# Mutating a nanobody against a DUF2200 protein

The target was the DUF2200 domain-containing protein of Intestinibaculum porci: MPSKIYSMSFAKIYPLLVQKVVRKGRLPEEADAVISLLTGYSSEEIHAACEANVDYSTFFANAPHYHEHADALKGRVCNVRVETIEEPLMKQIRQLDLLIDLLAKGKSLEAITSLFGE

The starting binder was a 125-residue nanobody: QVQLVESGGGSVQAGGSLRLSCAASGNTSELINMGWFRQGPGKEREGVASILRAGGDTYYTDSVKGRFTISQDNAKNTIYLQMNSLKPEDTAMYFCAGSDSIFGVDLKEKDFQYWGRGTQVTVSS

Co-folded model of the target and the binder:
Amino acid sequence: MPSKIYSMSFAKIYPLLVQKVVRKGRLPEEADAVISLLTGYSSEEIHAACEANVDYSTFFANAPHYHEHADALKGRVCNVRVETIEEPLMKQIRQLDLLIDLLAKGKSLEAITSLFGE
Amino acid sequence: QVQLVESGGGSVQAGGSLRLSCAASGNTSELINMGWFRQGPGKEREGVASILRAGGDTYYTDSVKGRFTISQDNAKNTIYLQMNSLKPEDTAMYFCAGSDSIFGVDLKEKDFQYWGRGTQVTVSS
């Protein structure tokens, strides 16, 4: 069975990502910046995806410019190392979750940008 | 940290009903998903149901759909599992679980970080 996350509405997921960051004292705009860095969406396009009620699979499929060095991202969220994931969509979803988690744990946007192997 | 305490387990005849409760305390604002897992004798622990705390979306394993209902009272930081039409196969230790991620909707043990001690449910023929 494919993950239930693939068909979840981005309108339901986006507030959860923002909440994870905001509850740690960060700004919602910083969550947008991380999403933009990974996917190429502008903040306006992120919000448009919410308004259009696209599912999470469509959100990633329509990314204007998924970061060409996203495979440089390494790390563990829960008991899963992102770099070991073979299924492409789940890997993308977990890459975004990793970046949001790092932001929530206090990493600067500059430090997060550097993870892509500048 | 988050603490989870289950209650409501017991013994019941097949066809009967039970309602489990799980109270969360501590840093409960970190919980995105809460759910129920169960472990029968000699079996691996399996997911039963989960609820996304914002919005209240629910997810169930196929064997309990139509019989079990997960719900929440966020003012009390509590979730419930209403179990109807119980079968002997439902006999298990039931564990409350919590997750700080959206991946808890897939009911995979690896995506849950917080666990209660469990409450026994026994269904006799």
């Amino acid at each position: 069975m494919p993950s239930k996350i693939y068909s979840m509405s981005f309108a339901k997921i986006y507030p959860l990502l923002v909440q994870k960051v905001v509850r740690k004292g960060r700004l919602p705009e910083e969550a947008d910046a991380v999403i933009s860095l990974l996917t190429g969406y502008s903040s306006e396009e992120i919000h448009a995806a919410c308004e259009a009620n696209v599912d999470y699979s469509t959100f990633f499929a329509n990314a204007p410019h998924y970061h060409e060095h996203a495979d440089a991202l390494k790390g563990r969220v829960c008991n899963v190392r992102v770099e070991t994931i073979e299924e492409p969509l789940m890997k993308q979803i977990r890459q975004l979750d990793l970046l949001i988690d790092l932001l929530a744990k206090g990493k600067s946007l500059e430090a997060i940008t550097s993870l892509f192997g500048e | 940290q988050v603490q989870l305490v289950e209650s409501g387990g017991g013994s019941v005849q097949a066809g009967g009903s039970l309602r489990l409760s799980c109270a969360a305390s501590g840093n409960t604002s970190e919980l995105i998903n809460m759910g129920w897992f169960r472990q029968g004798p000699g079996k691996e622990r399996e997911g039963v149901a989960s609820i996304l705390r914002a919005g209240g979306d629910t997810y169930y394993t196929d064997s309990v759909k139509g019989r079990f209902t997960i719900s929440q009272d966020n003012a009390k930081n509590t979730i419930y599992l209403q179990m109807n039409s119980l079968k002997p196969e439902d006999t298990a230790m039931y564990f409350c679980a919590g997750s700080d991620s959206i991946f808890g909707v897939d009911l995979k043990e690896k995506d849950f970080q917080y666990w209660g001690r469990g409450t026994q449910v026994t269904v006799s023929s």

The target site combined hydrophobic residues (I5, M8, L16, M90), basic residues (K4, K12, K20, R23, K24, R94) and a loop spanning V77 to V80. Everything said here about structures and binding was computed, not measured. Numbering is sequential along each chain, and residues are the binder's unless marked as the target's.

## Round 1: D to S at position 57, D to T at 111

D57 in CDR2 and D111 in CDR3 formed salt bridges with target K12 and R94, respectively. The mutant scored below the starting design, which remained the incumbent. S57 hydrogen-bonded to target K12 and T111 lay against target C78, apparently poor compensation for two charge pairs.

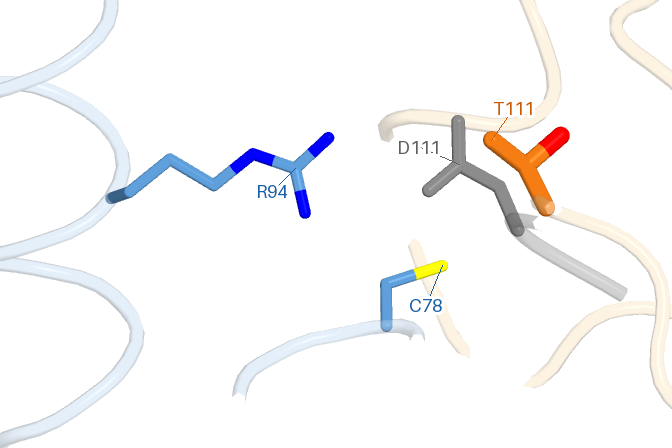
D to T at position 111 beside target C78 and R94, with the old side chain gray, the new orange and the target blue. In every panel, a dashed line is a polar contact in that particular model; a bond that most other predictions lack is treated as absent in the text.

## Round 2: L to I at position 31, I to S at 102

L31 in CDR1 grazed target R23, while I102 in CDR3 rested on target I5 and L16. Predicted binding was far worse. I31 made no stable contact and S102 hardly reached its partners, suggesting that a small polar residue suited this hydrophobic patch poorly.

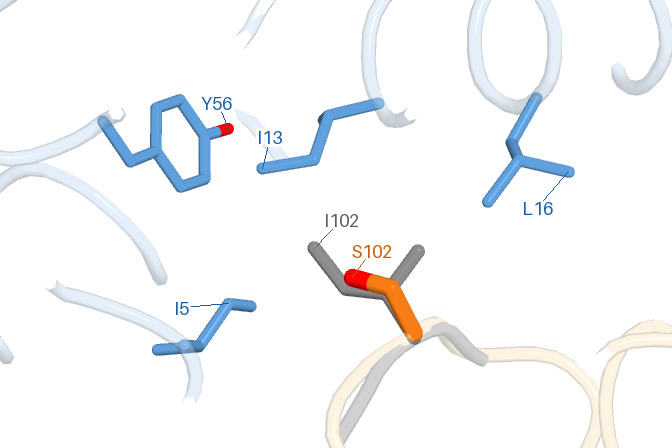
I to S at position 102, with target I5 and L16.

## Round 3: D to Q at position 57, I to V at 102

D57 paired with target K12, and I102 contacted target I5 and L16. The modelled interface deteriorated. V102 kept both partners but Q57 only brushed the lysine, so the lost charge, the smaller hydrophobe or both could have been responsible.

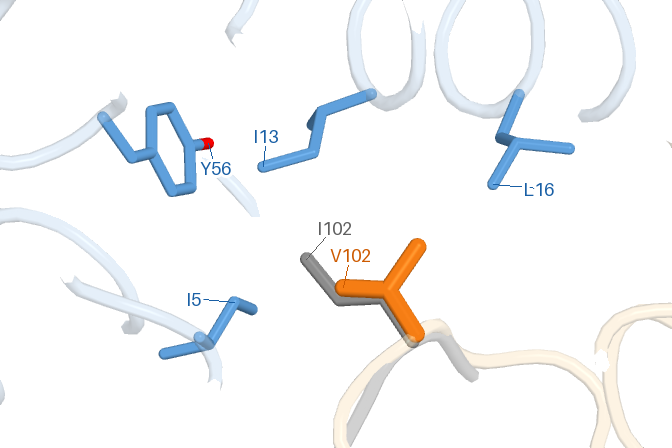
I to V at position 102, with target I5 and L16.

## Round 4: I to F at position 102, F to L at 103

I102 covered target I5 and L16, while F103 touched target I5, M90, I93, R94 and D97. The mutant was predicted to bind better and became the incumbent. F102 added target M8, I13, L17 and Y56, whereas L103 kept only target R94 and D97. Shifting the aromatic ring may have filled the hydrophobic patch more fully.

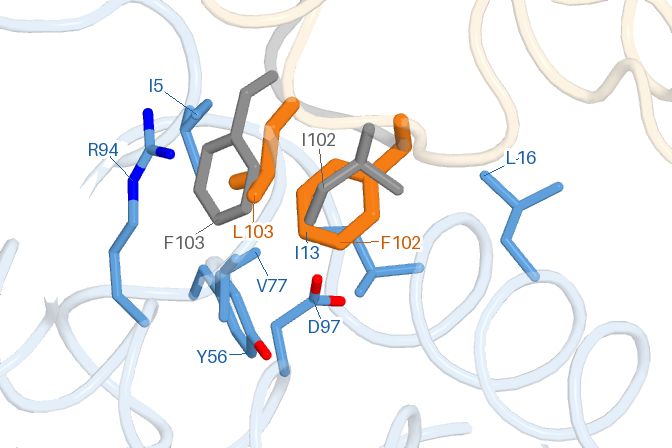
I to F at position 102 and F to L at 103, with target I5, L16 and R94.

## Round 5: Y to L at position 59, D to G at 100

Y59 in CDR2 skimmed target K4 and M8, and D100 in CDR3 sat near the like-charged target D101. This pair scored far below the incumbent. The repulsion was gone, but F102 lost target M8 and L17, and E30 its salt bridge to target R23. Glycine may have loosened CDR3.

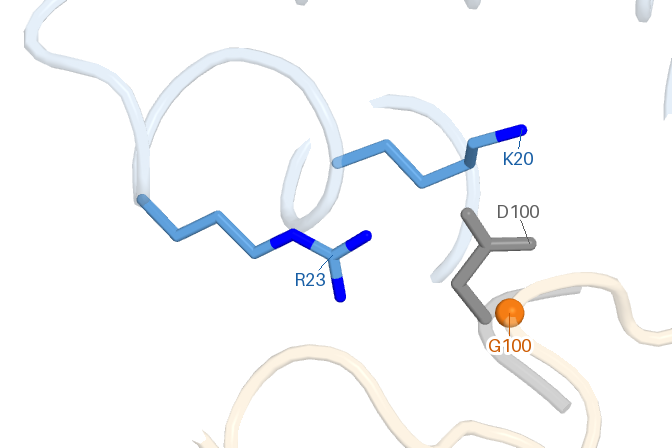
D to G at position 100, with target K20 and R23.

## Round 6: L to M at position 103, D to S at 111

L103 leaned on target R94 and D97, and D111 paired with that arginine. The mutations were predicted to be strongly deleterious. M103 reached target I5, I93 and R94, but the salt bridge vanished and F102 lost target I5 and M8, losses that probably outweighed the new packing.

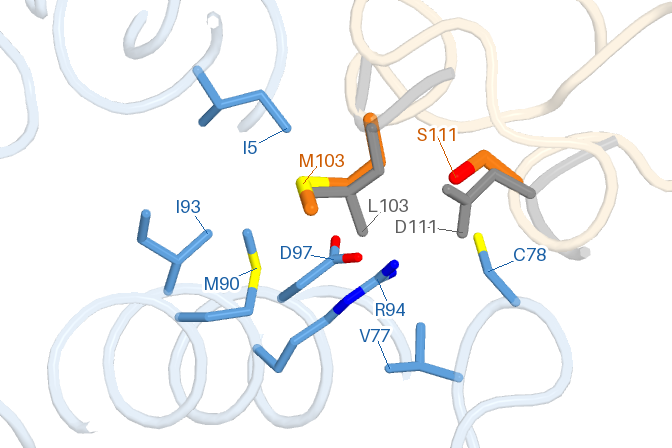
L to M at position 103 and D to S at 111, with target I5, I93 and R94.

## Round 7: L to M at position 52, D to N at 100

L52 in CDR2 touched target L16, and D100 lay near target D101. The variant was predicted to bind more weakly. M52 added target M8 and N100 made a backbone hydrogen bond to target K20. However, E30, D57 and F102 each lost a contact, possibly offsetting those gains.

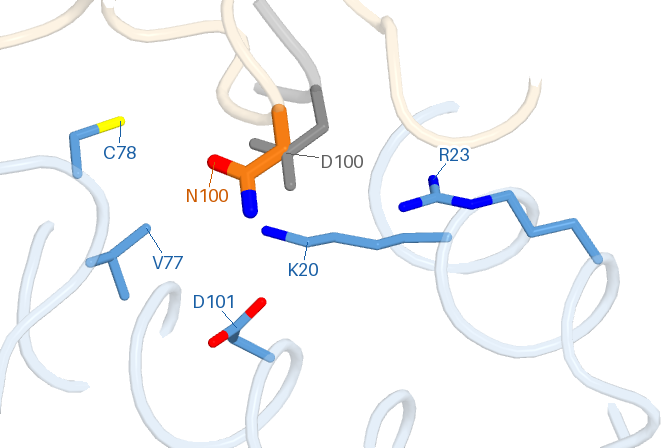
D to N at position 100, with target K20 and D101.

## Round 8: S to F at position 29, D to S at 57

S29 in CDR1 hydrogen-bonded through its backbone to target R23, and D57 paired with target K12. The design scored below the incumbent. F29 preserved the backbone bond while S57 scarcely met the lysine, making the lost salt bridge a plausible cause.

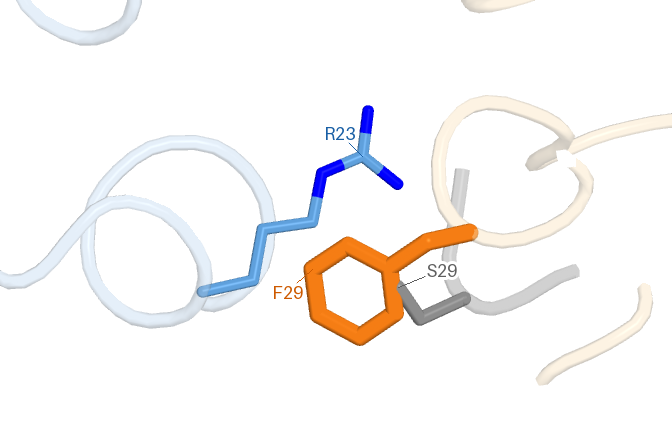
S to F at position 29, with target R23.

## Round 9: D to Y at position 57, D to Q at 111

The two aspartates balanced the charges of target K12 and R94. Replacing them was predicted to be highly deleterious. The binder could not be placed reliably, leaving no contacts to interpret, though losing both acids may have contributed.

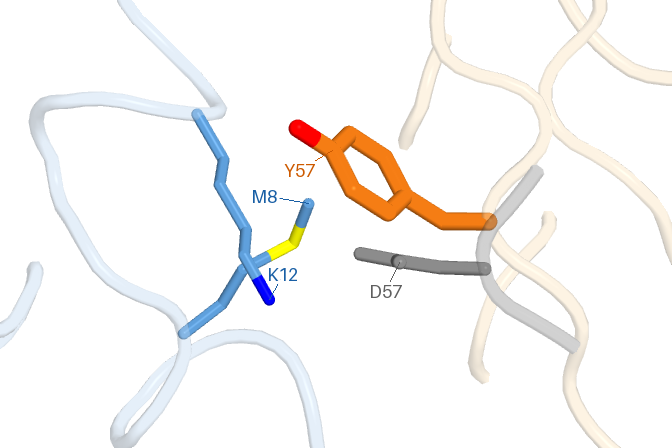
D to Y at position 57, with target M8 and K12.

## Round 10: D to E at position 57, Y to R at 59, F to Y at 102, L to G at 103

D57 paired with target K12, Y59 grazed target K4 and M8, F102 occupied the hydrophobic patch, and L103 met target R94 and D97. The combination scored far below the incumbent. No dependable binding geometry emerged, so contacts could not explain the result.

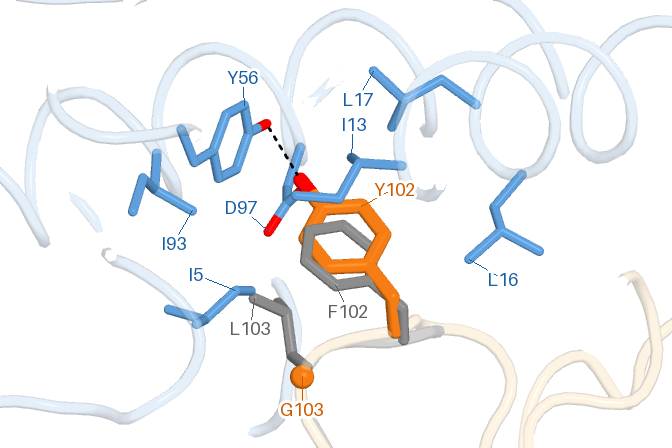
F to Y at position 102 and L to G at 103, with target I5, L16 and D97.

## Round 11: L to I at position 52, Y to G at 59

L52 rested on target L16, while Y59 lightly touched target K4 and M8. The mutations were predicted to be neutral and were not kept. I52 held the same partner and G59 grazed target K4, suggesting that the tyrosine ring contributed little.

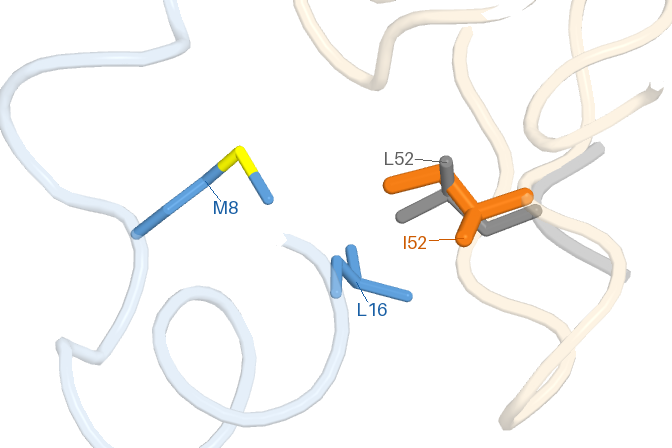
L to I at position 52, with target M8 and L16.

## Round 12: D to E at position 57, V to H at 105, K to G at 110, F to I at 112

D57 paired with target K12. In CDR3, V105 touched target I5 and M8, K110 engaged target N79 and V80, and F112 brushed target N79. Predicted binding weakened. E57 kept the salt bridge, G110 the backbone hydrogen bonds and I112 the light contact. H105 traded target I5 for K4 and G110 lost target V80, so reduced hydrophobic packing may have mattered.

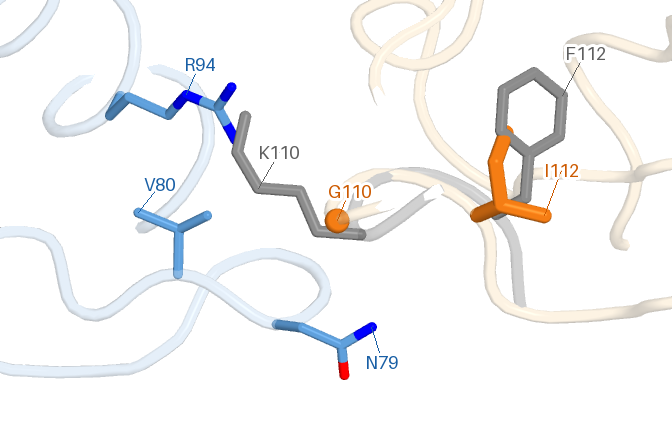
K to G at position 110 and F to I at 112, with target N79 and V80.

## Round 13: S to G at position 29, N to V at 33, L to I at 52, F to I at 102

S29 bonded to target R23, N33 in CDR1 had no stable partner, L52 touched target L16, and F102 filled the hydrophobic patch. The modelled interface improved, giving a new incumbent. G29 kept the backbone bond, V33 remained uninvolved, and I52 shifted to target M8. I102 retained only target I5, M8 and L16, while L103 gained target M90 and D111 target C78. The loops may have settled better, but no single mutation could be credited.

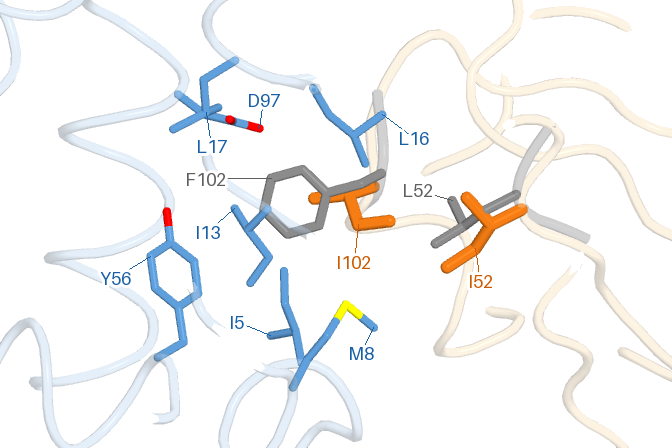
F to I at position 102 and L to I at 52, with target I5, M8 and L16.

## Round 14: G to Y at position 55, K to E at 110

G55 in CDR2 lacked a steady contact, and K110 held target N79 and V80 near the positive target R94. The mutant was predicted to bind more tightly and was carried forward. Y55 lay across target K12 and L16 and hydrogen-bonded to that lysine's backbone. E110 kept the loop contacts without the repulsion. Either change could have helped.

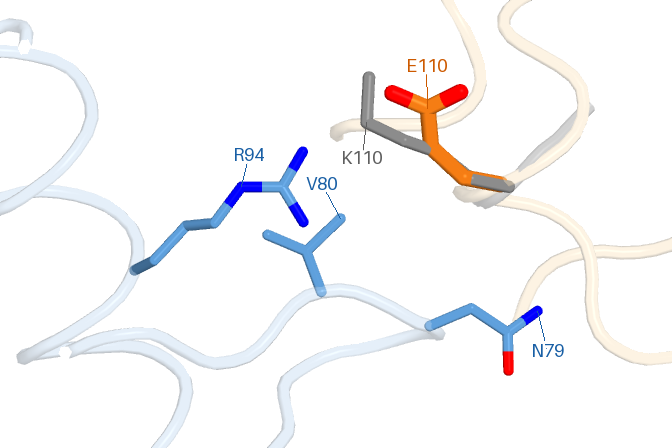
K to E at position 110, with target N79, V80 and R94.

## Round 15: Y to W at position 55, D to E at 57

Y55 covered target K12 and L16, and D57 paired with that lysine. The variant scored about level with the incumbent and was set aside. W55 kept the packing without the hydrogen bond, and E57 had no stable contact. The salt bridge therefore seemed dispensable here, perhaps because the aromatic ring compensated.

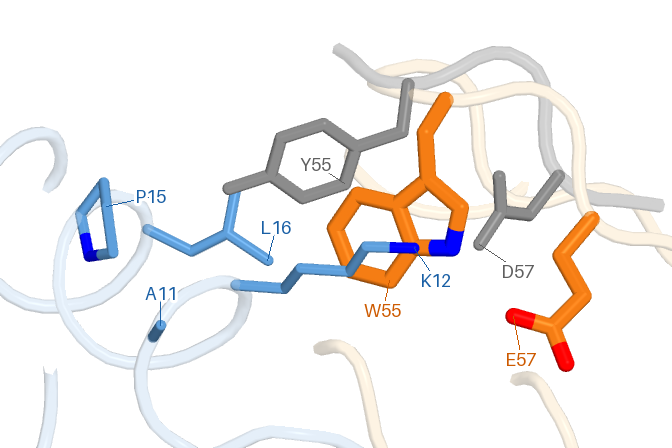
Y to W at position 55 and D to E at 57, with target K12 and L16.

## Round 16: I to T at position 32, I to L at 52

I32 in CDR1 contacted target L16, and I52 target M8. Predicted binding was essentially unchanged, so the incumbent stayed. L52 held its partner while T32 only grazed target L16, implying that close packing from position 32 was not critical.

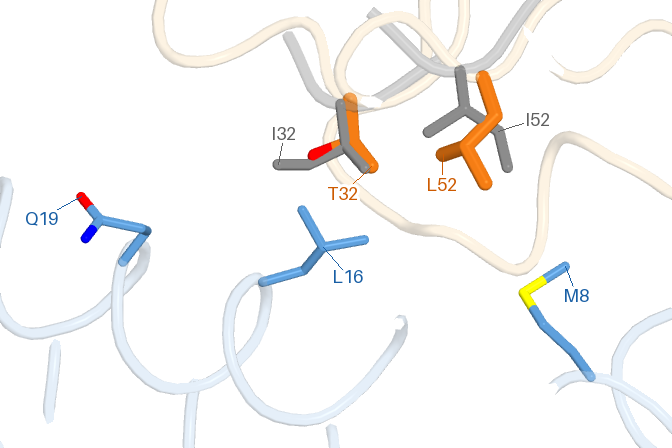
I to L at position 52 and I to T at 32, with target M8 and L16.

## Round 17: Y to D at position 55, Y to E at 59, I to F at 102, E to S at 110

Y55 covered target K12 and L16, Y59 touched target K4, I102 sat in the hydrophobic patch, and E110 held target N79 and V80. The modelled interface deteriorated. D55 and E59 formed salt bridges with target K12 and K4, and F102 reached target I13, L17 and Y56. Lost packing against target M8, L16, V80 and M90 probably cost more.

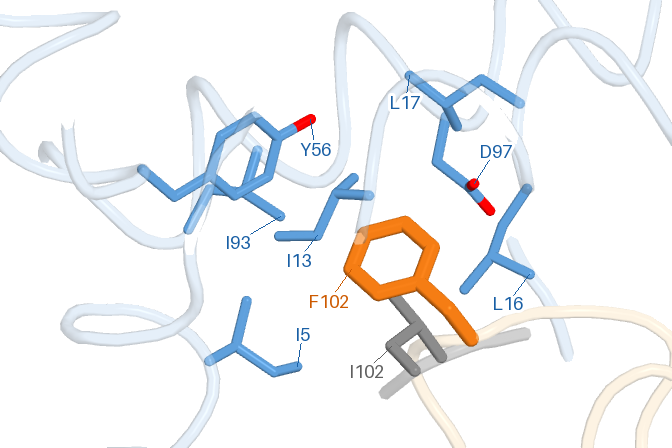
I to F at position 102, with target I13, L17 and Y56.

## Round 18: Y to W at position 55, D to I at 111

Y55 lay on target K12 and L16, while D111 touched target C78 and paired with target R94. The mutant was predicted to bind far worse. Both replacements kept their packing, but the salt bridge disappeared, as did E110's backbone bond to target N79. Since W55 was tolerated in round 15, I111 was the likelier cause.

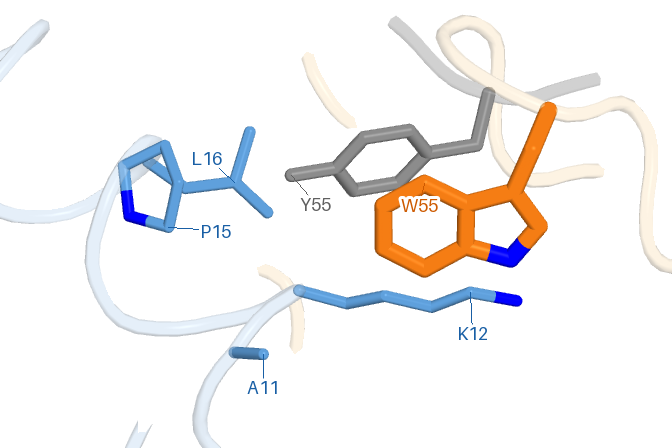
Y to W at position 55, with target K12 and L16.

## The final design

The round 14 design was best overall, scoring far above the start with a confidently predicted interface. It carried G29, V33, I52, Y55, L103 and E110 as its mutations: QVQLVESGGGSVQAGGSLRLSCAASGNTGELIVMGWFRQGPGKEREGVASIIRAYGDTYYTDSVKGRFTISQDNAKNTIYLQMNSLKPEDTAMYFCAGSDSILGVDLKEEDFQYWGRGTQVTVSS

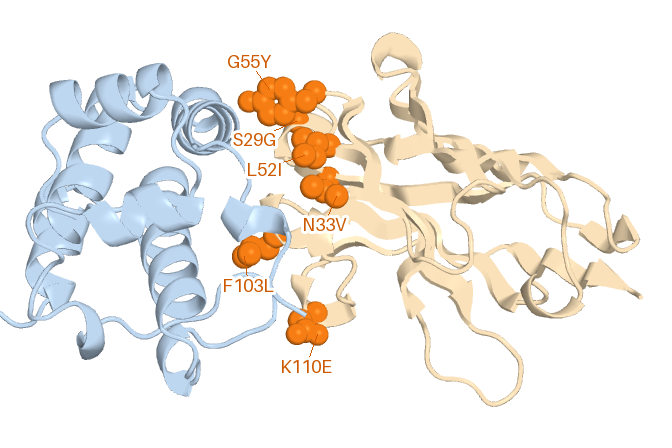
The final complex, with the target pale blue, the binder pale orange and mutated side chains as orange spheres.

## What the predictions favored

The predictions favored a hydrophobic CDR3 core: I or F at position 102 against target I5 and L16, L103 against target M90 and R94, and V105 on target M8. They also favored D111 opposite target R94. Every design replacing it scored lower, although each carried a second mutation.

Around that core, the best models had an aromatic residue at position 55 over target K12 and L16, E110 along the target loop, and E30 and D57 facing basic target residues. Positions 32, 52 and 59 tolerated some change.

Choices to avoid, all judged in combinations, were S or V at position 102, replacing D100 or D111, and trading hydrophobic packing for extra salt bridges.